Client: The target is a cupin domain protein: MPFKNLDDIEEIDILPKIKVKFIHSKNMTLAYWNIQTGATFPNHSHPHEQVATMLEGEFEFKVGDEKRIMKEGDVAIVPPNVTHSGIALTDCNIIDVFFPTREDYVKLTGKNKKKN

The starting minibinder is: SREEIRLFMRIYWAFFSGEGFDPADVHEAYLRIASREDEETLARYLQAFNRRLEAEGKTVSNLTAEELERVIEEAIEEVEN

Modelled complex:
């Protein structure tokens, strides 16, 4: 079924002050983040390329040696294996796109859930 | 307790540190701790942990076991003092 609605997607309390909805396709993972002020992500990396789009709020994001306060409409491209970290300066809504599919996140969305 | 906070911070580190960890098990462990601690308190410890990680130019992946434990203790002391 190629059509989905975010209202039907399970919201996961993944970390303190961080909620997320995942959509997994064959080749990609989309993460719809709902982040409360003060929530933080440690300096880390992964082999997946990541594109983060700010939908609402202000999020301080560091990618490699570059730091920026991201606001509505800003986009960050995180190449494979580049370190990044962040903290929400306000409540935020962010969409991340990962390529390839984040199999580690697939495990969080339940056993045997279908991908499209 | 401090032991629960240490465990929580190790779980947080495990979640981000590499592909070898089972994210479902890590997340389940988080939910158990979150039922006993308030979310704002946990966030303060994480903020302190991340500040120290950044100050030392470290990532979750390049901490030795000794460095991890030191950073955890320093974060706890920062929050509690």
């Amino acid at each position: 079924m190629p059509f989905k609605n975010l209202d039907d997607i399970e919201e996961i309390d993944i970390l303190p002050k961080i909620k997320v909805k995942f959509i997994h396709s064959k080749n990609m993972t989309l993460a719809y983040w709902n982040i409360q002020t003060g929530a933080t992500f440690p300096n880390h990396s992964h082999p997946h390329e990541q594109v983060a789009t700010m939908l609402e709020g202000e999020f301080e994001f560091k990618v490699g040696d570059e730091k920026r306060i991201m606001k509505e409409g800003d986009v960050a491209i995180v190449p494979p294996n580049v370190t990044h970290s962040g903290i929400a300066l306000t409540d935020c809504n962010i969409i991340d796109v990962f390529f390839p599919t984040r199999e580690d996140y697939v495990k969080l969305t339940g056993k045997n859930k279908k991908k499209n | 307790s401090r032991e629960e906070i240490r465990l929580f911070m190790r779980i947080y580190w495990a979640f981000f540190s590499g592909e070898g960890f089972d994210p479902a098990d890590v997340h389940e462990a988080y939910l158990r701790i979150a039922s006993r601690e308030d979310e704002e308190t946990l966030a303060r410890y994480l903020q302190a942990f991340n500040r120290r990680l950044e100050a030392e130019g470290k990532t979750v992946s390049n901490l030795t076991a000794e460095e991890l434990e030191r950073v955890i203790e320093e974060a706890i002391e920062e929050v509690e003092n």

Consultant: All structures and binding effects here are predictions, so experiments might show something different.

Client: Imagine a mutant that differs from the starting binder only by D22N+Y30F+E39Y. How would its affinity compare?

Consultant: Predicted affinity is far lower, and no reliable binding pose emerges. Originally, binder Y30 rests against target I14, L15 and P16, binder E39 hydrogen-bonds to the backbone of target K17, and binder D22 only grazes target K107. The loss cannot be assigned to any one change.

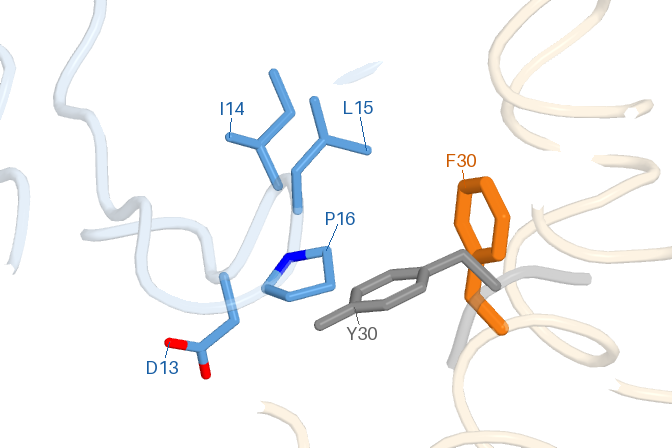
Y30F overlaid on the earlier pose near target D13, I14, L15 and P16, with the old side chain gray, the new one orange and target residues blue. Only one of the repeated predictions is pictured each time, with dashes for its possible hydrogen bonds; the discussion ignores those that don't recur across predictions.

Client: Does F8W sacrifice binding strength?

Consultant: Yes, a great deal of predicted strength is lost. Either ring contacts target P16 from helix 1, but binder Y12 loses its hydrogen bond to the backbone of target T40. The larger tryptophan may disturb how the helix sits.

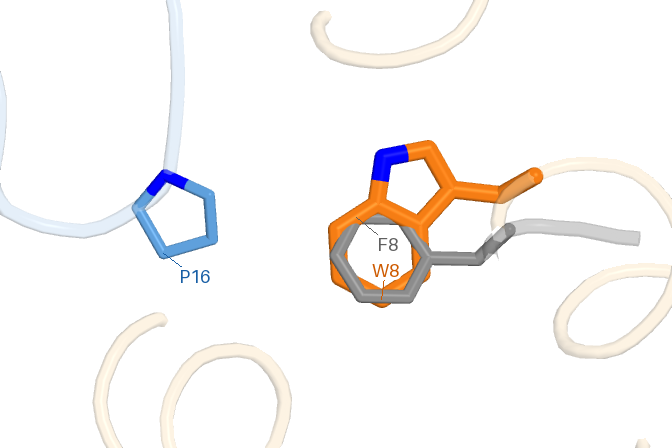
F8W beside target P16.

Client: How would you classify E39F+E54Q+V60S: affinity-enhancing, affinity-reducing or neutral?

Consultant: Strongly affinity-reducing in the prediction, with no dependable pose. The changes replace binder E39 and E54, which hydrogen-bond to target K17 and S85 respectively, and binder V60, a loop residue nestled against target P42 and H44. Any of them could matter.

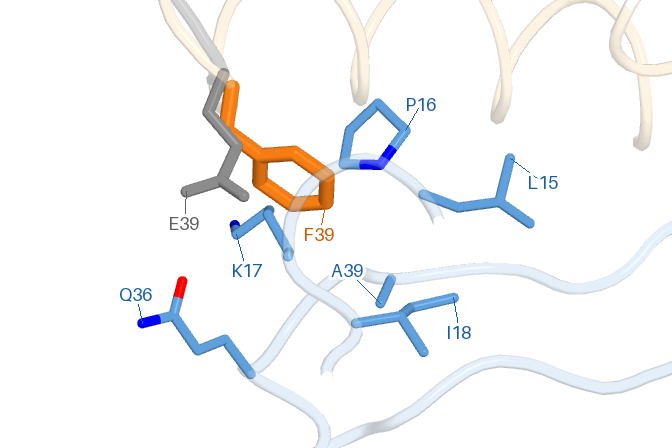
E39F overlaid on the earlier pose near target P16, K17 and Q36.

Client: Would F16Y+A43Q+N50H count as affinity-maturing?

Consultant: No, it erodes predicted affinity. Binder Q43 adds hydrogen bonds to target P16 and T40, but binder H50 lacks asparagine's bond to that threonine. Binder Y16 keeps only target H44, where phenylalanine also reaches target L15, F41 and P42, and binder Y12 and K58 lose hydrogen bonds. The new polar contacts apparently cannot cover these losses.

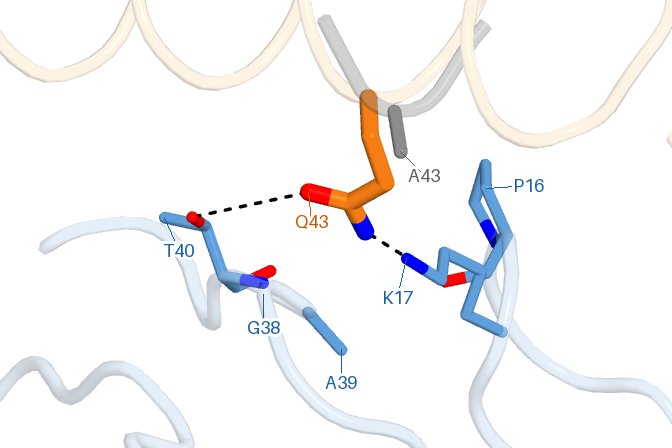
A43Q among target P16, K17, A39 and T40.

Client: Does Y12G+E39R+N50R gain or lose affinity against the best design so far?

Consultant: It is predicted to lose heavily, and its placement is uncertain. Glycine removes the binder ring lying against target L15 and P42, while the arginines replace hydrogen-bond partners of target K17 and T40. Positive charge near that lysine may add to the damage.

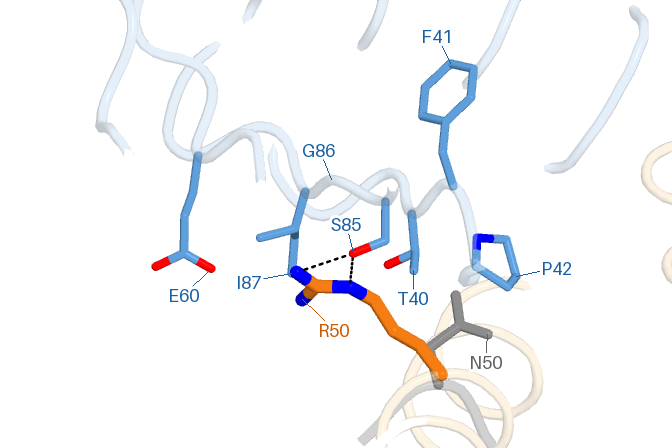
N50R near target T40, P42, E60 and S85.

Client: Suppose the only change is Y12G. How does affinity compare?

Consultant: It is again computed to be far lower. Binder Y12 covers target L15 and P42 and bonds to the backbone of target T40, whereas glycine makes no lasting contact. Nearby contacts rearrange, with binder F16 leaving target F41. This isolated change suggests that the tyrosine is an anchor, though glycine may also loosen helix 1.

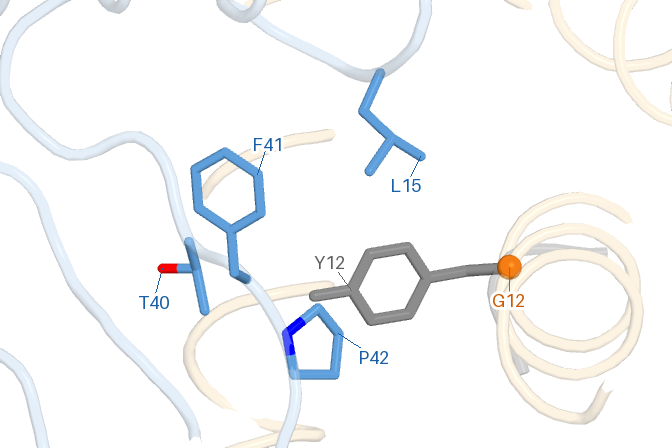
Y12G facing target L15, T40, F41 and P42.

Client: Does L42V cost binding strength?

Consultant: Yes, the predicted cost is large, and no convincing pose remains. Binder L42 meets target P16 from helix 3. Valine is shorter and less suited to a helix, so it may fail to support that packing.

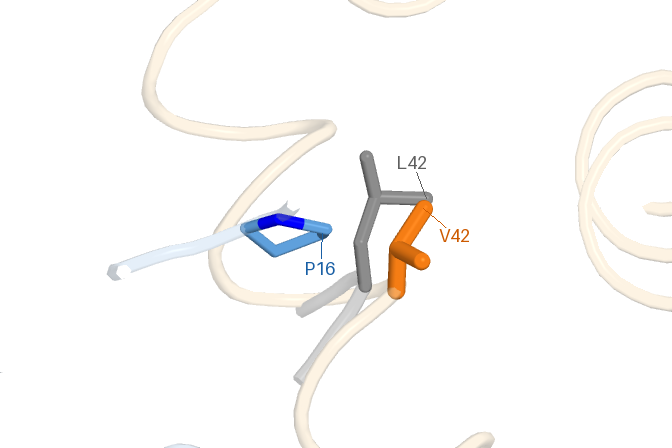
L42V overlaid on the earlier pose beside target P16.

Client: Is F15V enhancing, reducing or neutral for affinity?

Consultant: Sharply reducing, as modelled, with no trustworthy bound arrangement. Binder F15 in helix 1 spans target I14, L15 and L108. Valine is also hydrophobic, but probably too small to bridge that greasy patch.

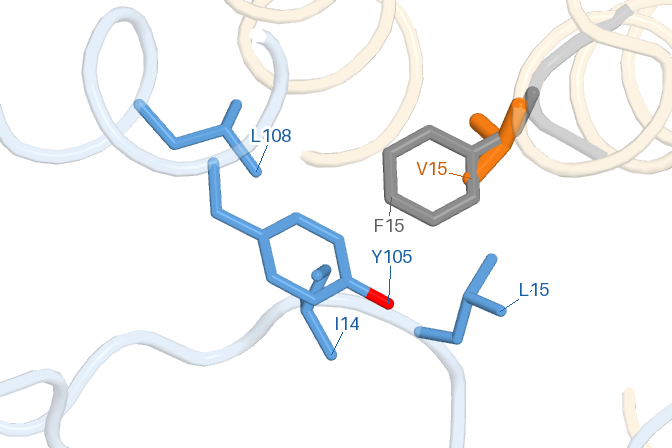
F15V near target I14, L15, Y105 and L108.

Client: Would Y30R+N50F+V60P mature affinity?

Consultant: No, predicted affinity erodes severely and the pose is unresolved. Binder R30 puts a charge where tyrosine covers target I14, L15 and P16, and binder F50 cannot make asparagine's hydrogen bond to target T40. Proline lacks a backbone NH, which could disrupt binder V60's backbone pairing with target N43. Their separate effects are unknown.

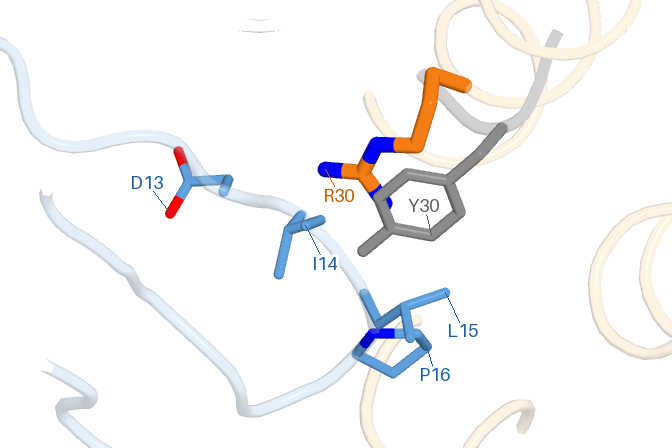
Y30R overlaid on the earlier pose near target D13, I14, L15 and P16.

Client: Explain whether Q47K gains or loses affinity.

Consultant: It loses predicted affinity, so the starting binder remains the best design so far. From helix 3, binder Q47 hydrogen-bonds to the backbone of target G38 and touches target T40 and I87. Lysine retains only the threonine contact, suggesting that the amide fits better here.

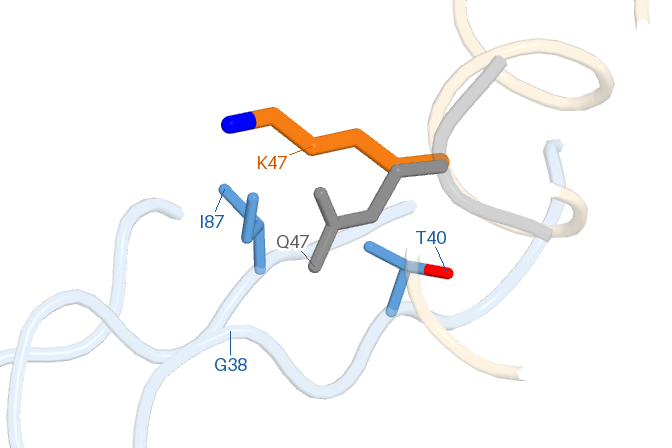
Q47K near target G38, T40 and I87.

Client: Picture the binder with just T59A. How would its affinity compare?

Consultant: Predicted affinity is higher, and T59A is carried forward. In the binder's loop, threonine touches target N43 and T83, while alanine keeps only the former. The contacts do not explain the gain.

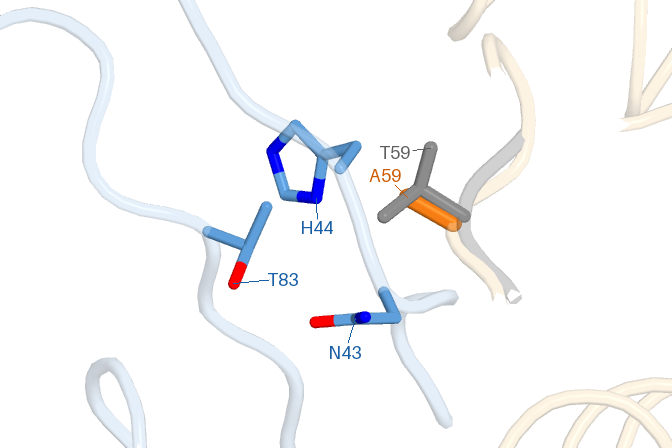
T59A beside target N43, H44 and T83.

Client: Does adding E4D sacrifice binding strength?

Consultant: No, predicted strength is about preserved. Neither acidic residue has a lasting target contact from this helix 1 position, although binder V60 loses its contact with target H44. The change is not kept.

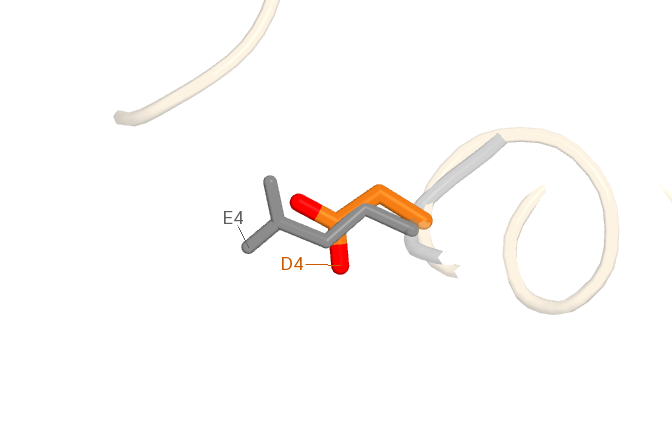
E4D, with no target residue close enough to be drawn.

Client: How would you classify A24V+N50D+S61N?

Consultant: Affinity-enhancing, by prediction, and all three join T59A. In helix 2, binder V24 settles against target K107 and K111, where alanine only brushes the surface. Binder D50 preserves the hydrogen bond to target T40 and the contact with target P42. In the loop, binder N61 bonds to the backbone of target S45, whereas serine has no steady partner. Binder Y12 also gains a bond to target T40. The credit belongs to the combination.

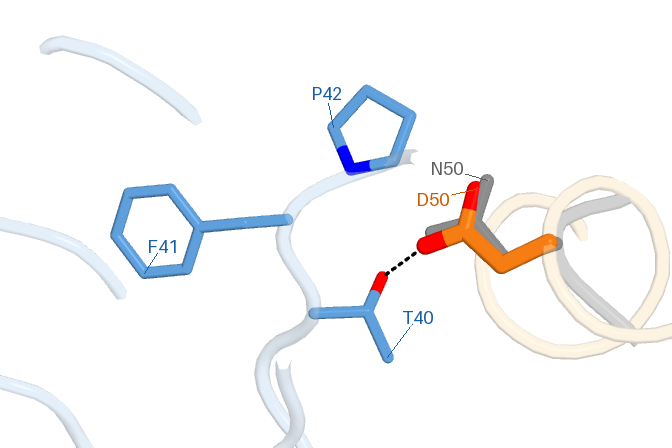
N50D beside target T40, F41 and P42.

Client: Would D22L be an affinity-maturing change?

Consultant: No, it greatly erodes computed affinity. Neither residue holds a steady target contact, yet binder Y12 loses its hydrogen bonds to target T40, and binder P23 leaves target K107. The effect seems indirect: aspartate just before helix 2 may stabilize the start of that helix.

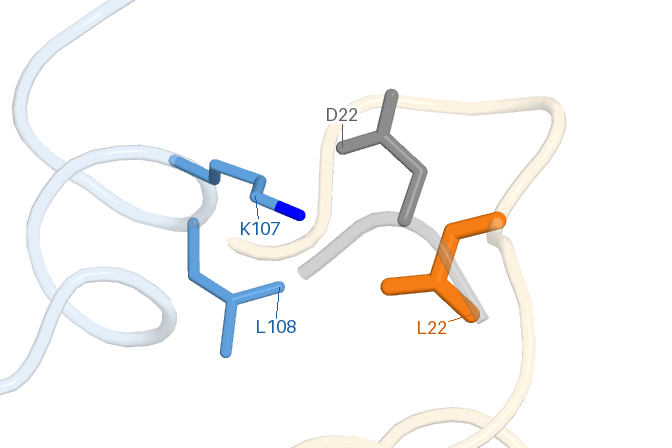
D22L near target K107 and L108.

Client: Does F16A+E28K+D50P gain or lose affinity?

Consultant: It loses a great deal in the prediction, with no settled pose. Alanine removes the binder ring contacting target L15, F41, P42 and H44. Proline replaces a hydrogen-bond partner of target T40 and may distort helix 3, while binder K28 brings positive charge near target K111. Each could contribute.

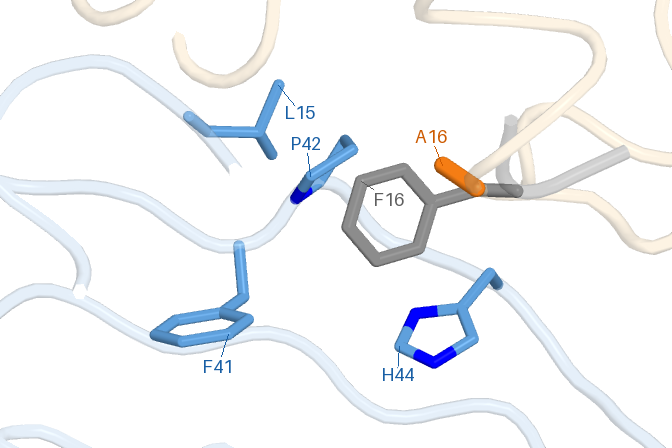
F16A facing target L15, F41, P42 and H44.

Client: Imagine the best design so far with only L53F added. How does it compare?

Consultant: Its expected affinity is far lower. Binder L53 skims target P42 and N43, and phenylalanine makes fuller contact with the latter. However, binder A59 shifts from target N43 to H44, and binder E54 loses a salt bridge to target K67. The ring may crowd the junction of helix 3 and the loop.

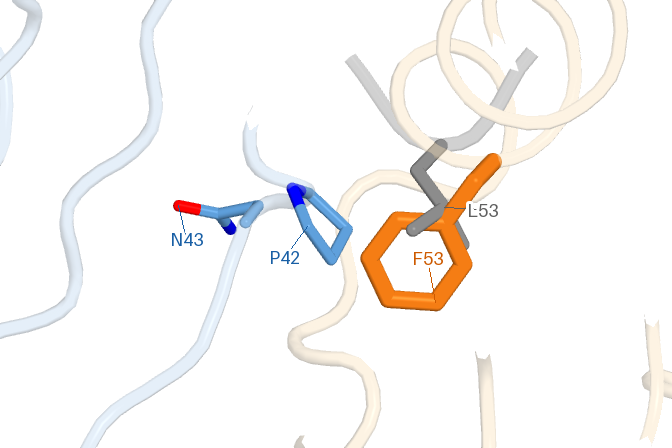
L53F beside target P42 and N43.

Client: Does F8L+E40D+I76V sacrifice binding strength?

Consultant: No, predicted strength improves, and all three are kept. Binder L8 still touches target P16, binder D40 retains the salt bridge to target K17, and binder position 76 in helix 4 stays off the interface. Binder H27, Q47 and L53 gain contacts with target I12, I87 and N43 respectively, while binder E39 loses its bond to target K17 and binder E54 its salt bridge. Subtle repacking may be responsible, but no change is isolated.

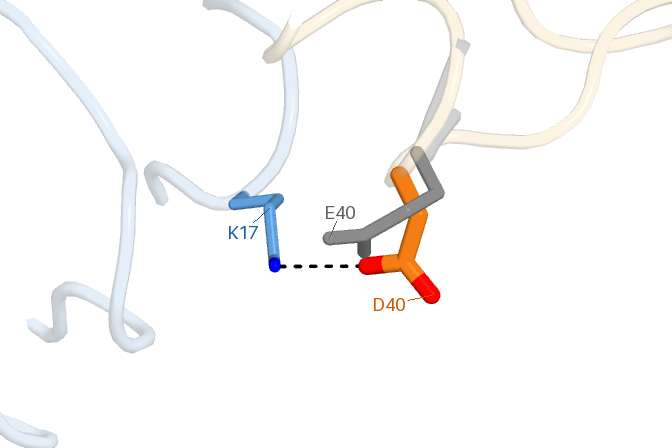
E40D beside target K17.

Client: Is L31Q+D50Y+N61Y enhancing, reducing or neutral?

Consultant: It strongly reduces predicted affinity. Binder Q31 gains a bond to the backbone of target D13, and binder Y61 bonds to the side chain of target S45 instead of its backbone. Binder Y50 spreads over target T40, F41, P42, G86 and I87 but gives up aspartate's hydrogen bond. Meanwhile, binder H27 leaves target I12 and I14, and binder Q47 leaves target T40. The added bulk may displace more useful contacts.

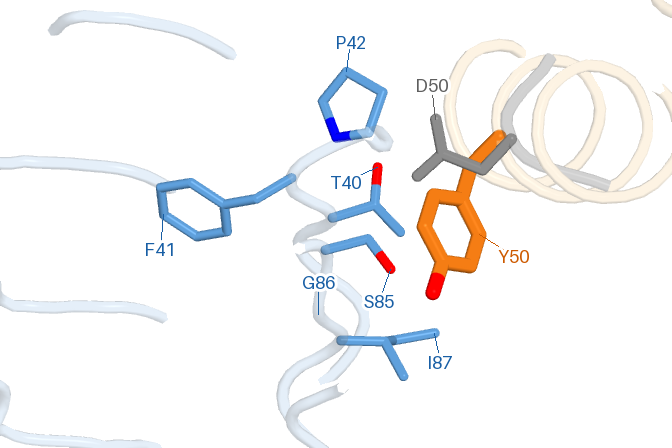
D50Y among target T40, F41, P42, G86 and I87.

Client: Would F16W+L53V+V60A mature affinity?

Consultant: No, modelled affinity drops steeply. Binder W16 keeps phenylalanine's partners, but binder V53 hardly reaches target N43. Binder A60 retains its backbone bond to that residue while losing valine's packing against target P42 and H44. Binder L8 also leaves target P16, and binder K58 loses its bond to target N43. Either the larger ring or the thinner packing could be responsible.

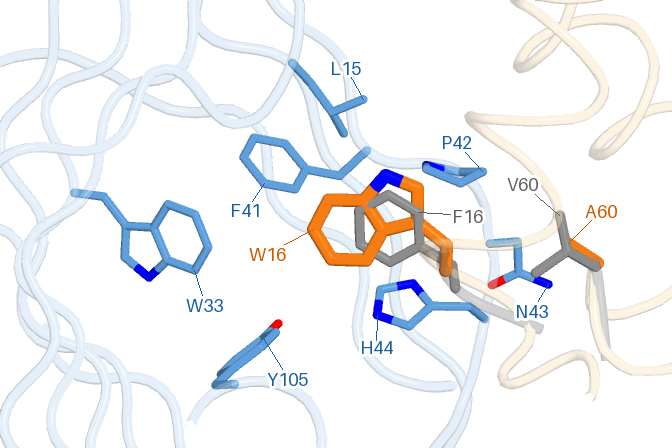
F16W+V60A near target L15, F41, P42, N43 and H44.

Client: Which design is best overall?

Consultant: The one carrying F8L+A24V+E40D+N50D+T59A+S61N+I76V. It is predicted to bind far better than the start, with a confidently modelled interface.

Its sequence is: SREEIRLLMRIYWAFFSGEGFDPVDVHEAYLRIASREDEDTLARYLQAFDRRLEAEGKAVNNLTAEELERVIEEAVEEVEN

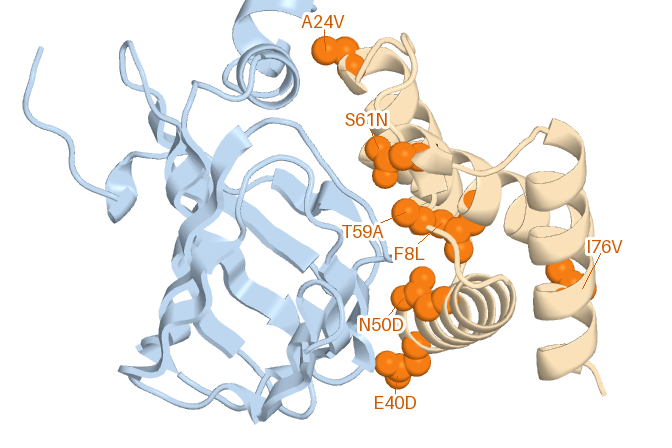
The final complex, with the target pale blue, the binder pale orange and side chains that differ from the start as orange spheres.

Client: What does this target want from a binder?

Consultant: The predictions favor well-fitted hydrophobic cover over target I14, L15, P16, P42 and L108. Aromatic binder residues Y12 and F15, along with leucine at binder position 42, have the clearest support from single changes. Binder F16 and Y30 extend that cover, though they are varied only in combinations. Binder position 8 accommodates leucine or phenylalanine, while tryptophan is disfavored.

Around this core, they favor specific polar partners: binder Q47 for the backbone of target G38, aspartate or asparagine at binder position 50 for target T40, and an acid at binder position 40 for target K17. In the binder's loop, they prefer a small A59, with V60 and N61 pairing with the backbone of target N43 and S45.

They argue against shrinking the hydrophobic anchors, adding bulk at binder positions 50 and 53, and putting leucine in place of binder D22. Extra contacts do not by themselves raise predicted affinity, especially when established packing and hydrogen bonds are lost in exchange.